Biochemist: The target is a Flavobacterium histidine kinase: MNLLNKFYNQDTIQHQFLNRDIKLWREELEGIEEEIHFFKNFLEVPQNRTNQELSSEKLLLKLTEKRLENANFLSLLSNFSIKLEGINECDNIQCETFYFNDFVNFKIQIESFLSQYRKLKKNLFLKINSHFKK

The starting nanobody is: QLQLVETGGGLVKPGGSLRLSCVVSGFTFSNNASAWVRQAPGKELEWVSDIDAEGRYIYYADSVKGRFTISTDNAKNTLYLQMSSLKPEDTAVYYCARLEMNIYSSRLYWGQGTQVTVSS

The two are predicted to dock like this:
Amino acid sequence: MNLLNKFYNQDTIQHQFLNRDIKLWREELEGIEEEIHFFKNFLEVPQNRTNQELSSEKLLLKLTEKRLENANFLSLLSNFSIKLEGINECDNIQCETFYFNDFVNFKIQIESFLSQYRKLKKNLFLKINSHFKK
Amino acid sequence: QLQLVETGGGLVKPGGSLRLSCVVSGFTFSNNASAWVRQAPGKELEWVSDIDAEGRYIYYADSVKGRFTISTDNAKNTLYLQMSSLKPEDTAVYYCARLEMNIYSSRLYWGQGTQVTVSS
């Protein structure tokens, strides 16, 4: 048999994809941190606070909620980096499947957050564009 | 099950100082970003400050920057807001908020609020 060798090669490929996804997500979350800082500063400029479309306290609070979520995801990614090192100590597929299932649950949560943030960002840019075109 | 209780509010003269505390009781996760939010009479909620669990990322609203300091004591599960150089405009009910998260769920909790009144 080389089924066991093929299986180990697949597990090695899965670990490489997990590390790649964690790195890419960290970069995206760090970028979102900078974007939220920009939007909060932009909305707090007095000229922009008098625009009804841009001056909503609801918008500032929504950005705060997204910032809290973003900070928590950065912390969770750090925890997964540590957990991923533990996968290297697995000696069977059941051990690796346990860690992979946790990663899949995390992936669902973080991709939902990223999607929600992208919608908020699109809405913000539409409002900013409308503000300057008027 | 998780409860947040704010304390430390009161009446203070302009230029004075107060320290607000938000004590978290119940089971908590290690991934818990927190915020202070306030509501002046007849106004909408206004974000004041937020902090991540490890204190690495701290933000303030421009209206309080340089006067207020957010901090945490994780051993006591307590969030603080040190307020100095208080102005009448700082009069509000102050709420703490805490986002509890793990790989399965995320939930935002609010305290009941504490009144801060800045008046001559």

Structural biologist: All structures and binding outcomes here are predictions, with no measurements behind them.

Biochemist: Numbering sequentially along each chain, what does the binder change L99P do?

Structural biologist: L99, in CDR3, lies against target L68 and E69, and its backbone hydrogen-bonds to target N72. The candidate is predicted to bind worse. It has no reliable pose, but proline may distort the backbone that makes this bond.

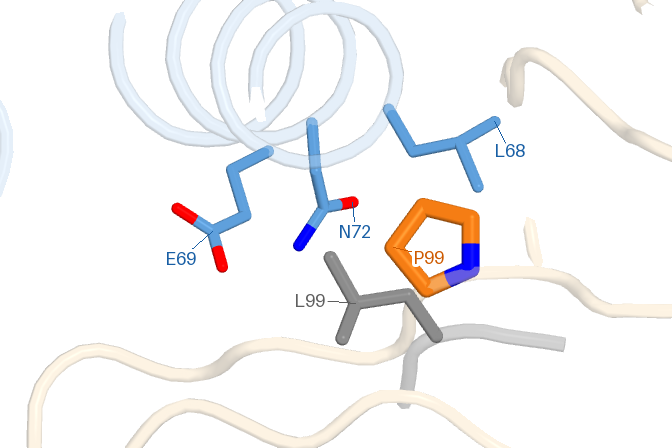
L99P beside target L68, E69 and N72, with the old side chain gray, the new one orange and target residues blue. Dashes in these pictures mark polar contacts in a single prediction; the text follows the consensus of the predictions, so the two can differ.

Biochemist: What about D50I+M101F?

Structural biologist: D50, in CDR2, forms a salt bridge with target R67 and touches L68; M101, in CDR3, contacts target E69, N72, F73 and L76. The pair comes out far behind in the prediction, with no dependable placement. Losing the charge or adding a rigid ring could each be responsible.

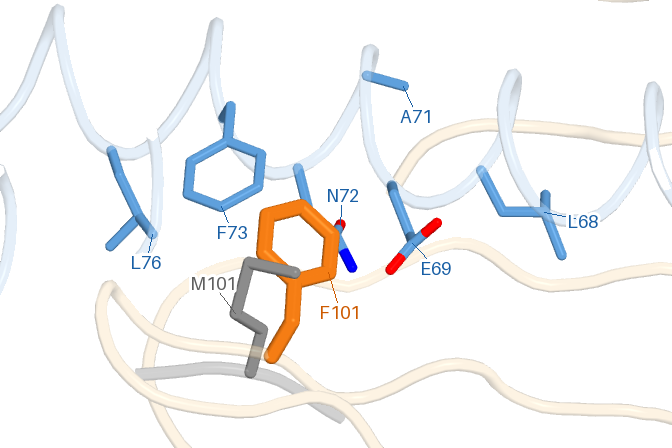
M101F overlaid on the earlier pose, near target E69, N72, F73 and L76.

Biochemist: And S105P?

Structural biologist: S105, in CDR3, only grazes target Q109. Predicted binding is worse, and the pose is uncertain. With so little contact to lose, the likely cost is proline restricting the loop's shape.

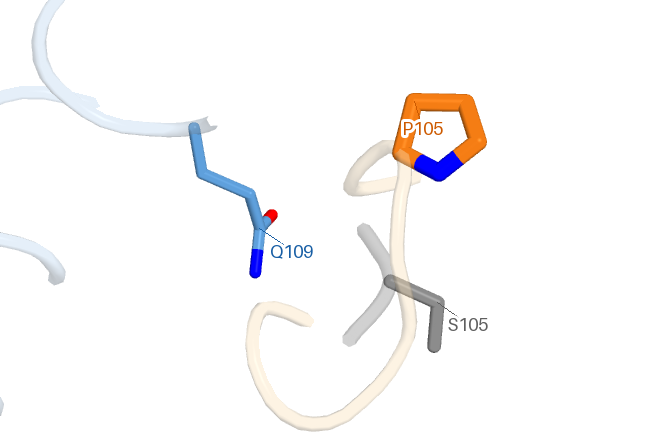
S105P overlaid on the earlier pose, beside target Q109.

Biochemist: How does I103F fare?

Structural biologist: I103, in CDR3, rests on target D102 and F106, with a backbone hydrogen bond to Q109. This candidate is predicted to bind better and becomes the incumbent. Phenylalanine keeps those contacts and also reaches target L76, F80 and K83, so the larger ring probably fills a mostly hydrophobic patch more completely.

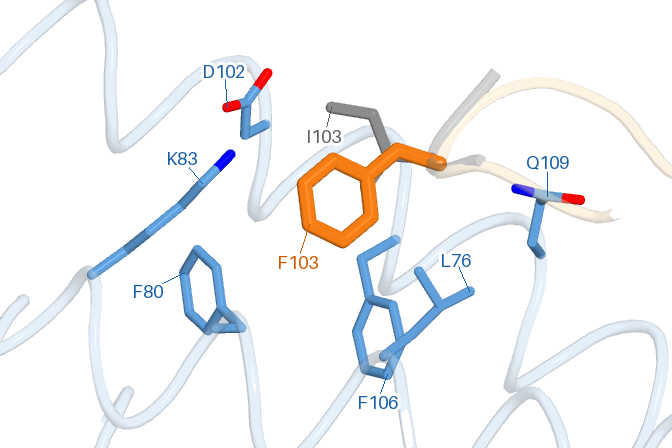
I103F among target L76, F80, K83, D102, F106 and Q109.

Biochemist: With F103 in place, what does L99N do?

Structural biologist: The leucine still touches target L68 and E69, its backbone bonded to N72. Asparagine comes out ahead in the prediction and joins the incumbent. It preserves those contacts and adds a side-chain hydrogen bond to target N72, a plausible source of the gain. Elsewhere, binder E54 gains a hydrogen bond to target S75.

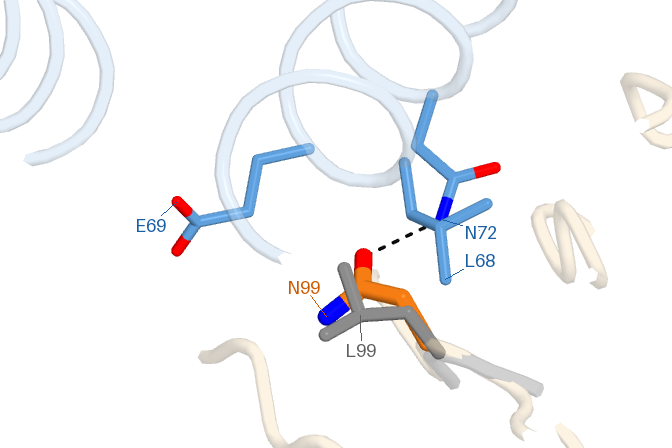
L99N beside target L68, E69 and N72.

Biochemist: What happens with Y104P+S106T?

Structural biologist: Both sit in CDR3. Y104 hydrogen-bonds to target D102 and touches N105, while the S106 backbone bonds to target Q109. The candidate is predicted to bind far worse, and no convincing pose emerges. Proline cannot supply tyrosine's ring or hydroxyl, though the threonine may share the blame.

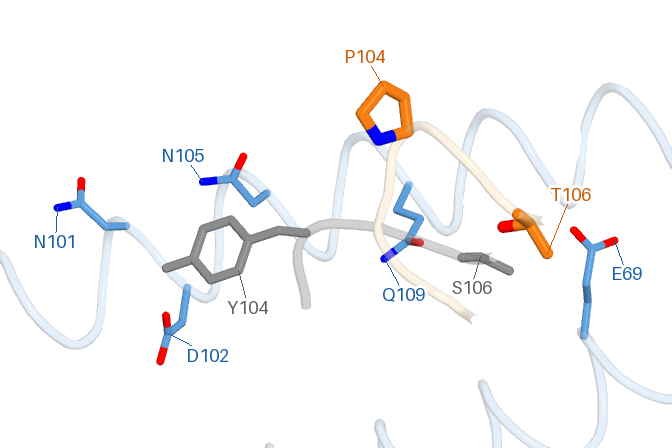
Y104P+S106T overlaid on the earlier pose, near target D102, N105 and Q109.

Biochemist: And N102H?

Structural biologist: Binder N102, also in CDR3, bonds to target Q109 through its backbone. Histidine falls far behind in the prediction. It holds no steady target contact, and binder N31 and N32 lose their hydrogen bonds to target S75 and N72. Asparagine may support a loop shape that seats the neighboring CDR1 too.

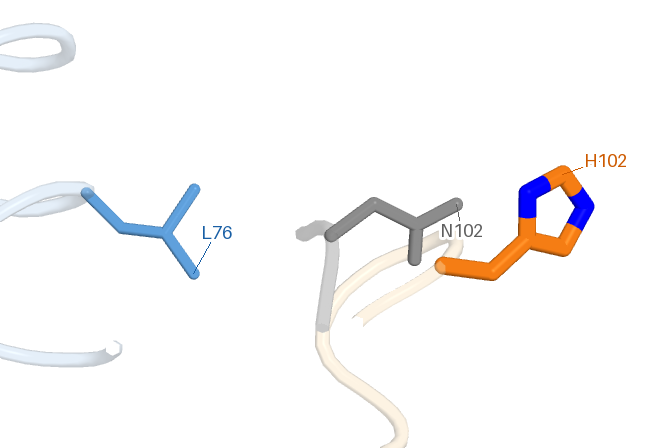
N102H with target L76.

Biochemist: What does M101F do alone?

Structural biologist: The methionine lies across target E69, N72, F73 and L76. Predicted binding is much worse. The ring keeps three of those partners but loses E69, and the same two CDR1 hydrogen bonds disappear. A flexible chain probably follows this helix surface better than a rigid ring.

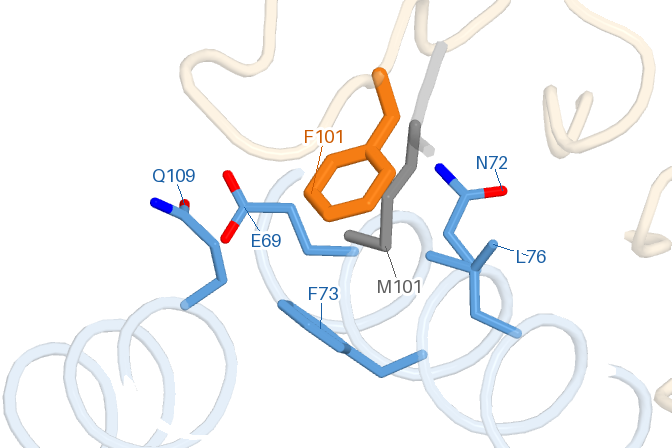
M101F beside target E69, N72, F73 and L76.

Biochemist: How about N31Y, in CDR1?

Structural biologist: N31 touches target N72 and L76 and hydrogen-bonds to S75. The prediction is about level, so the incumbent stays. Tyrosine touches all three, bonds to target N79 instead of S75, and adds a backbone bond to N72. The extra contacts bring no clear advantage, perhaps because gains and losses cancel.

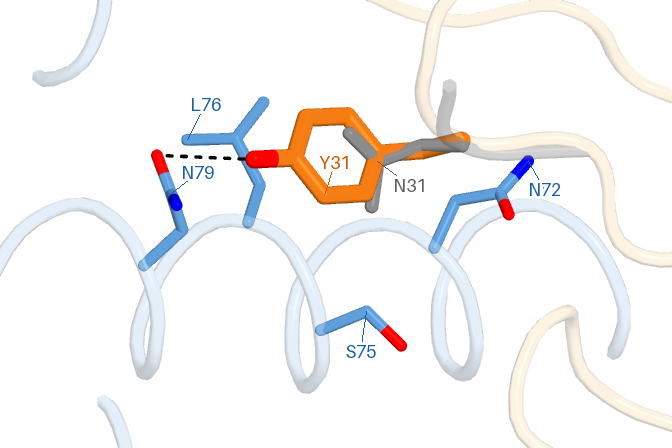
N31Y beside target N72, S75, L76 and N79.

Biochemist: And Y59W, in CDR2?

Structural biologist: Y59 hydrogen-bonds to target E33 and leans on H37 and R67. Tryptophan is predicted to bind about equally well and is not carried forward. It still touches all three and reaches target K40, but loses the hydrogen bond. Broader packing may offset that loss.

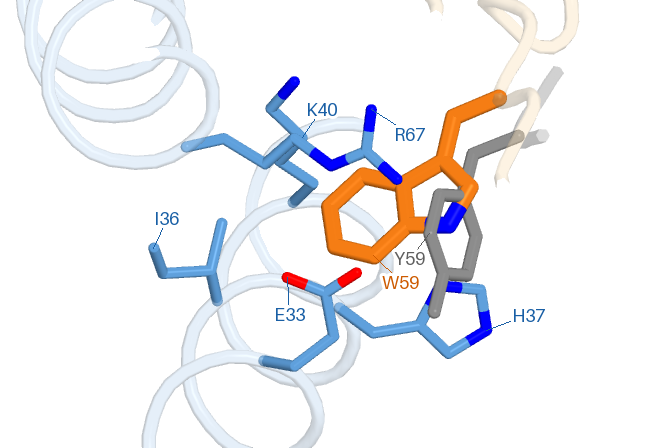
Y59W among target E33, H37, K40 and R67.

Biochemist: What comes of N31E+A35N?

Structural biologist: N31 bonds to target S75 between N72 and L76, and A35, also in CDR1, touches target L68. Together the changes come out far behind in the prediction, without a trustworthy pose. A new charge or a larger polar group against leucine could be costly; their effects cannot be separated here.

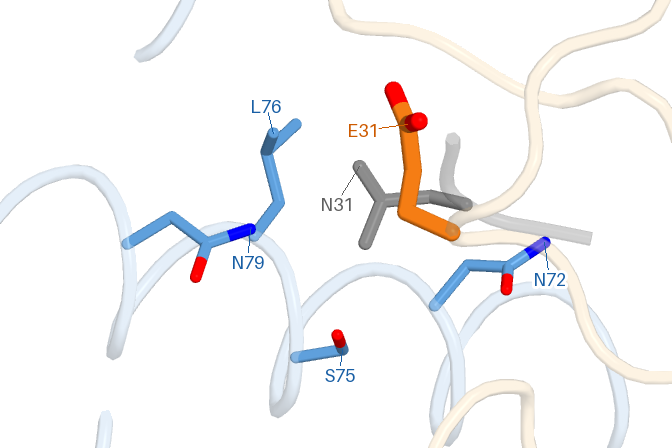
N31E overlaid on the earlier pose, near target N72, S75, L76 and N79.

Biochemist: What about A33L?

Structural biologist: A33, in CDR1, sits against target L68, its backbone bonded to N72. Leucine is predicted to bind far worse. The binder cannot be placed reliably, possibly because a backbone this close to the helix leaves little room for a larger side chain.

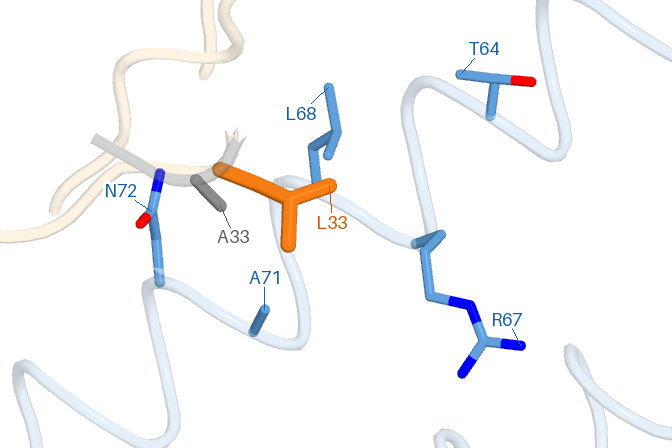
A33L overlaid on the earlier pose, near target L68, A71 and N72.

Biochemist: How does F103R compare?

Structural biologist: F103 nestles among target L76, F80, D102 and F106, with backbone bonds to F106 and Q109. The prediction puts arginine far behind. It forms a salt bridge with target D102, but sits near positively charged K83 and gives up the packing and backbone bonds. One ion pair apparently cannot replace that fit.

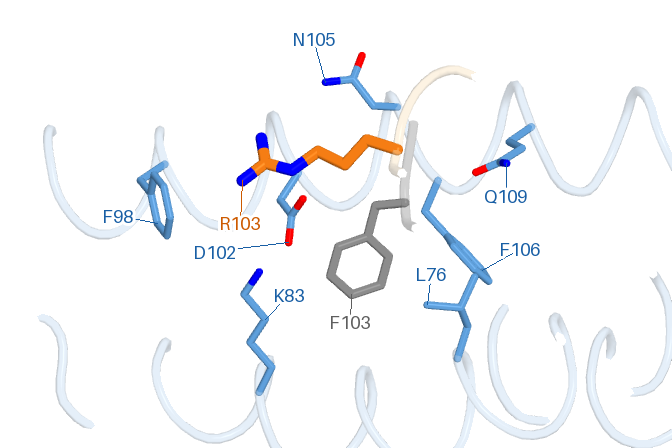
F103R among target L76, K83, D102, F106 and Q109.

Biochemist: And N99P?

Structural biologist: N99 touches target L68 and E69 and bonds to N72 through both backbone and side chain. This candidate is predicted to bind much worse. Proline touches target L68 and N72 but makes neither bond. Its constrained backbone, which lacks an amide hydrogen, may explain why it trails both leucine and asparagine.

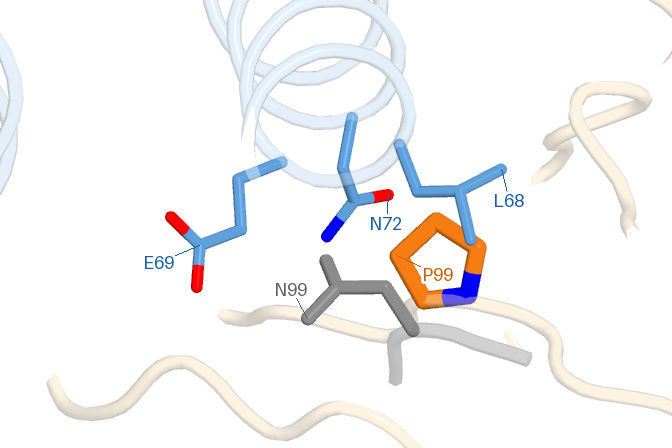
N99P beside target L68, E69 and N72.

Biochemist: What does Y59R do?

Structural biologist: The tyrosine bonds to target E33 and contacts H37 and R67. Arginine comes out far behind in the prediction. It pairs with target E33 but loses H37 and approaches R67, while binder D50 loses a salt bridge to target K40. This mixed-charge surface seems to suit a neutral aromatic better.

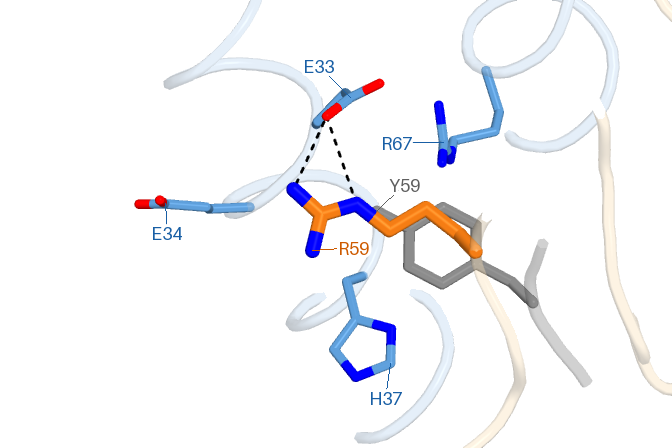
Y59R beside target E33, H37 and R67.

Biochemist: What about D50W+A97Y?

Structural biologist: In the incumbent, D50 forms salt bridges with target K40 and R67, while A97, at the base of CDR3, just brushes target L68. Predicted binding is far worse, with no settled pose. Lost charge pairing and crowding by either ring are both plausible causes.

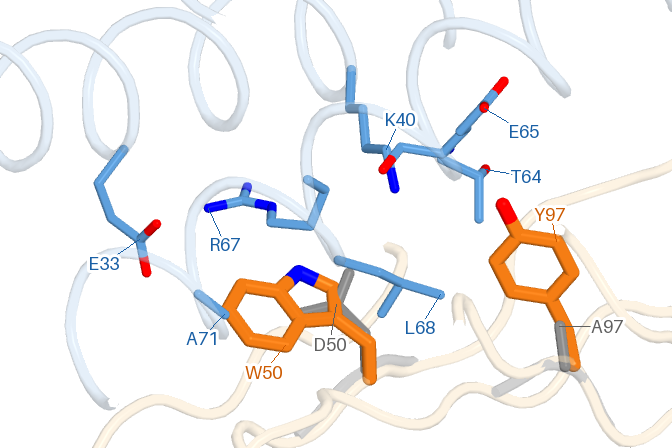
D50W+A97Y overlaid on the earlier pose, near target K40, T64, R67 and L68.

Biochemist: And N99L+S105G?

Structural biologist: N99 has its two bonds to target N72 and touches L68 and E69; S105 skims target Q109. The pair is predicted to bind better and becomes the incumbent. Leucine keeps the packing and backbone bond, and glycine still hardly meets the target. Binder V37 gains contact with target L61, while N31 and N32 lose hydrogen bonds, so contacts alone do not explain the gain.

Only S105G separates this candidate from the earlier I103F incumbent, which points to glycine as helpful, perhaps by allowing an easier loop turn.

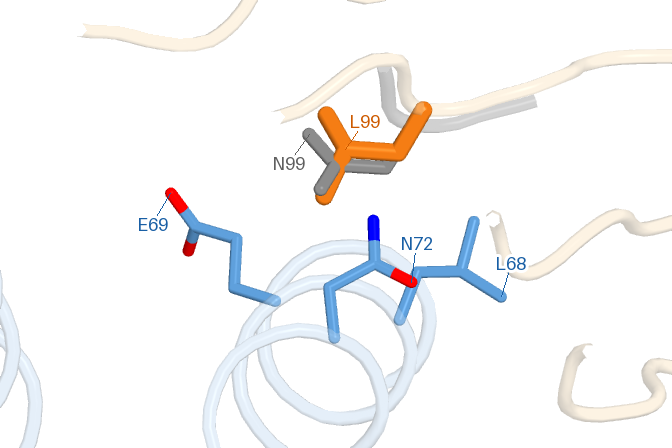
N99L beside target L68, E69 and N72.

Biochemist: How does N102Q fare?

Structural biologist: Binder N102 still makes its backbone bond to target Q109. Glutamine is predicted to bind far worse and yields no reliable pose. It offers the same amide one carbon farther out, so, as with histidine, the loop may depend on asparagine's particular geometry.

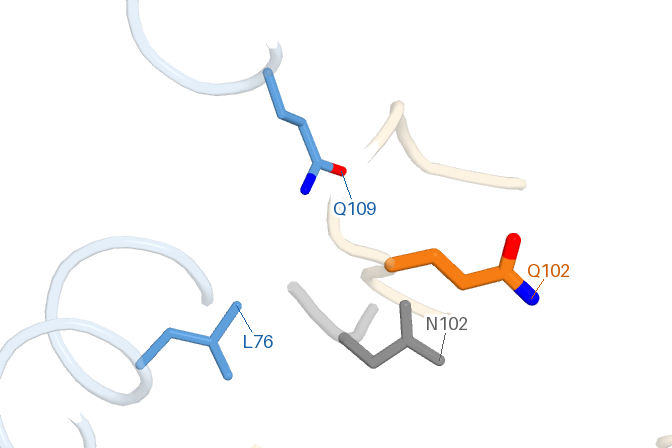
N102Q overlaid on the earlier pose, near target L76 and Q109.

Biochemist: Which design is best overall?

Structural biologist: The one carrying I103F+S105G, with position 99 back to leucine. It is predicted to bind far better than the start, with a confidently modelled interface.

Its sequence is: QLQLVETGGGLVKPGGSLRLSCVVSGFTFSNNASAWVRQAPGKELEWVSDIDAEGRYIYYADSVKGRFTISTDNAKNTLYLQMSSLKPEDTAVYYCARLEMNFYGSRLYWGQGTQVTVSS

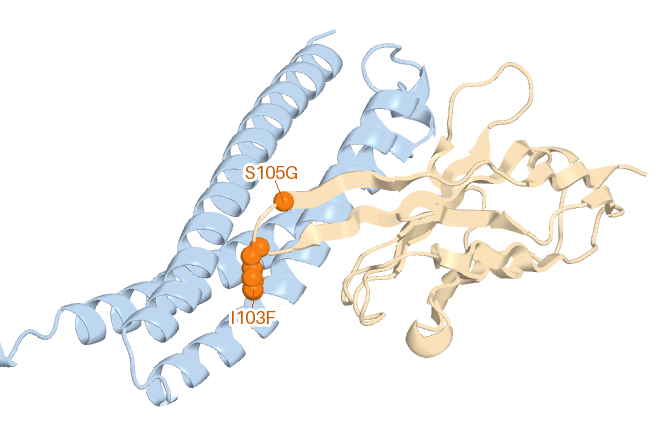
The final complex, with the target pale blue, the binder pale orange and the changes I103F+S105G as orange spheres.

Biochemist: So what does this target want from a binder?

Structural biologist: The predictions favor a CDR3 fitted closely to the target's helices. Aromatic binder F103 covers target L76, F80 and F106, flexible binder M101 lies across target E69, N72, F73 and L76, and binder Y104 bonds to target D102. Leucine or asparagine at binder position 99 preserves the backbone bond to target N72. Asparagine at binder 102 and glycine at 105 are favored too, probably for loop shape.

In the binder's other loops, they favor a small residue at 33 and a neutral aromatic at 59, while 31 accepts asparagine or tyrosine. Binder D50 facing target R67 looks worth keeping, although it is only replaced in paired changes.

They disfavor proline at binder 99 or 105, arginine at 59 or 103, leucine at 33, phenylalanine at 101, and histidine or glutamine at 102. On this surface, the predictions reward close packing and intact backbone hydrogen bonds over a new salt bridge placed beside a like charge.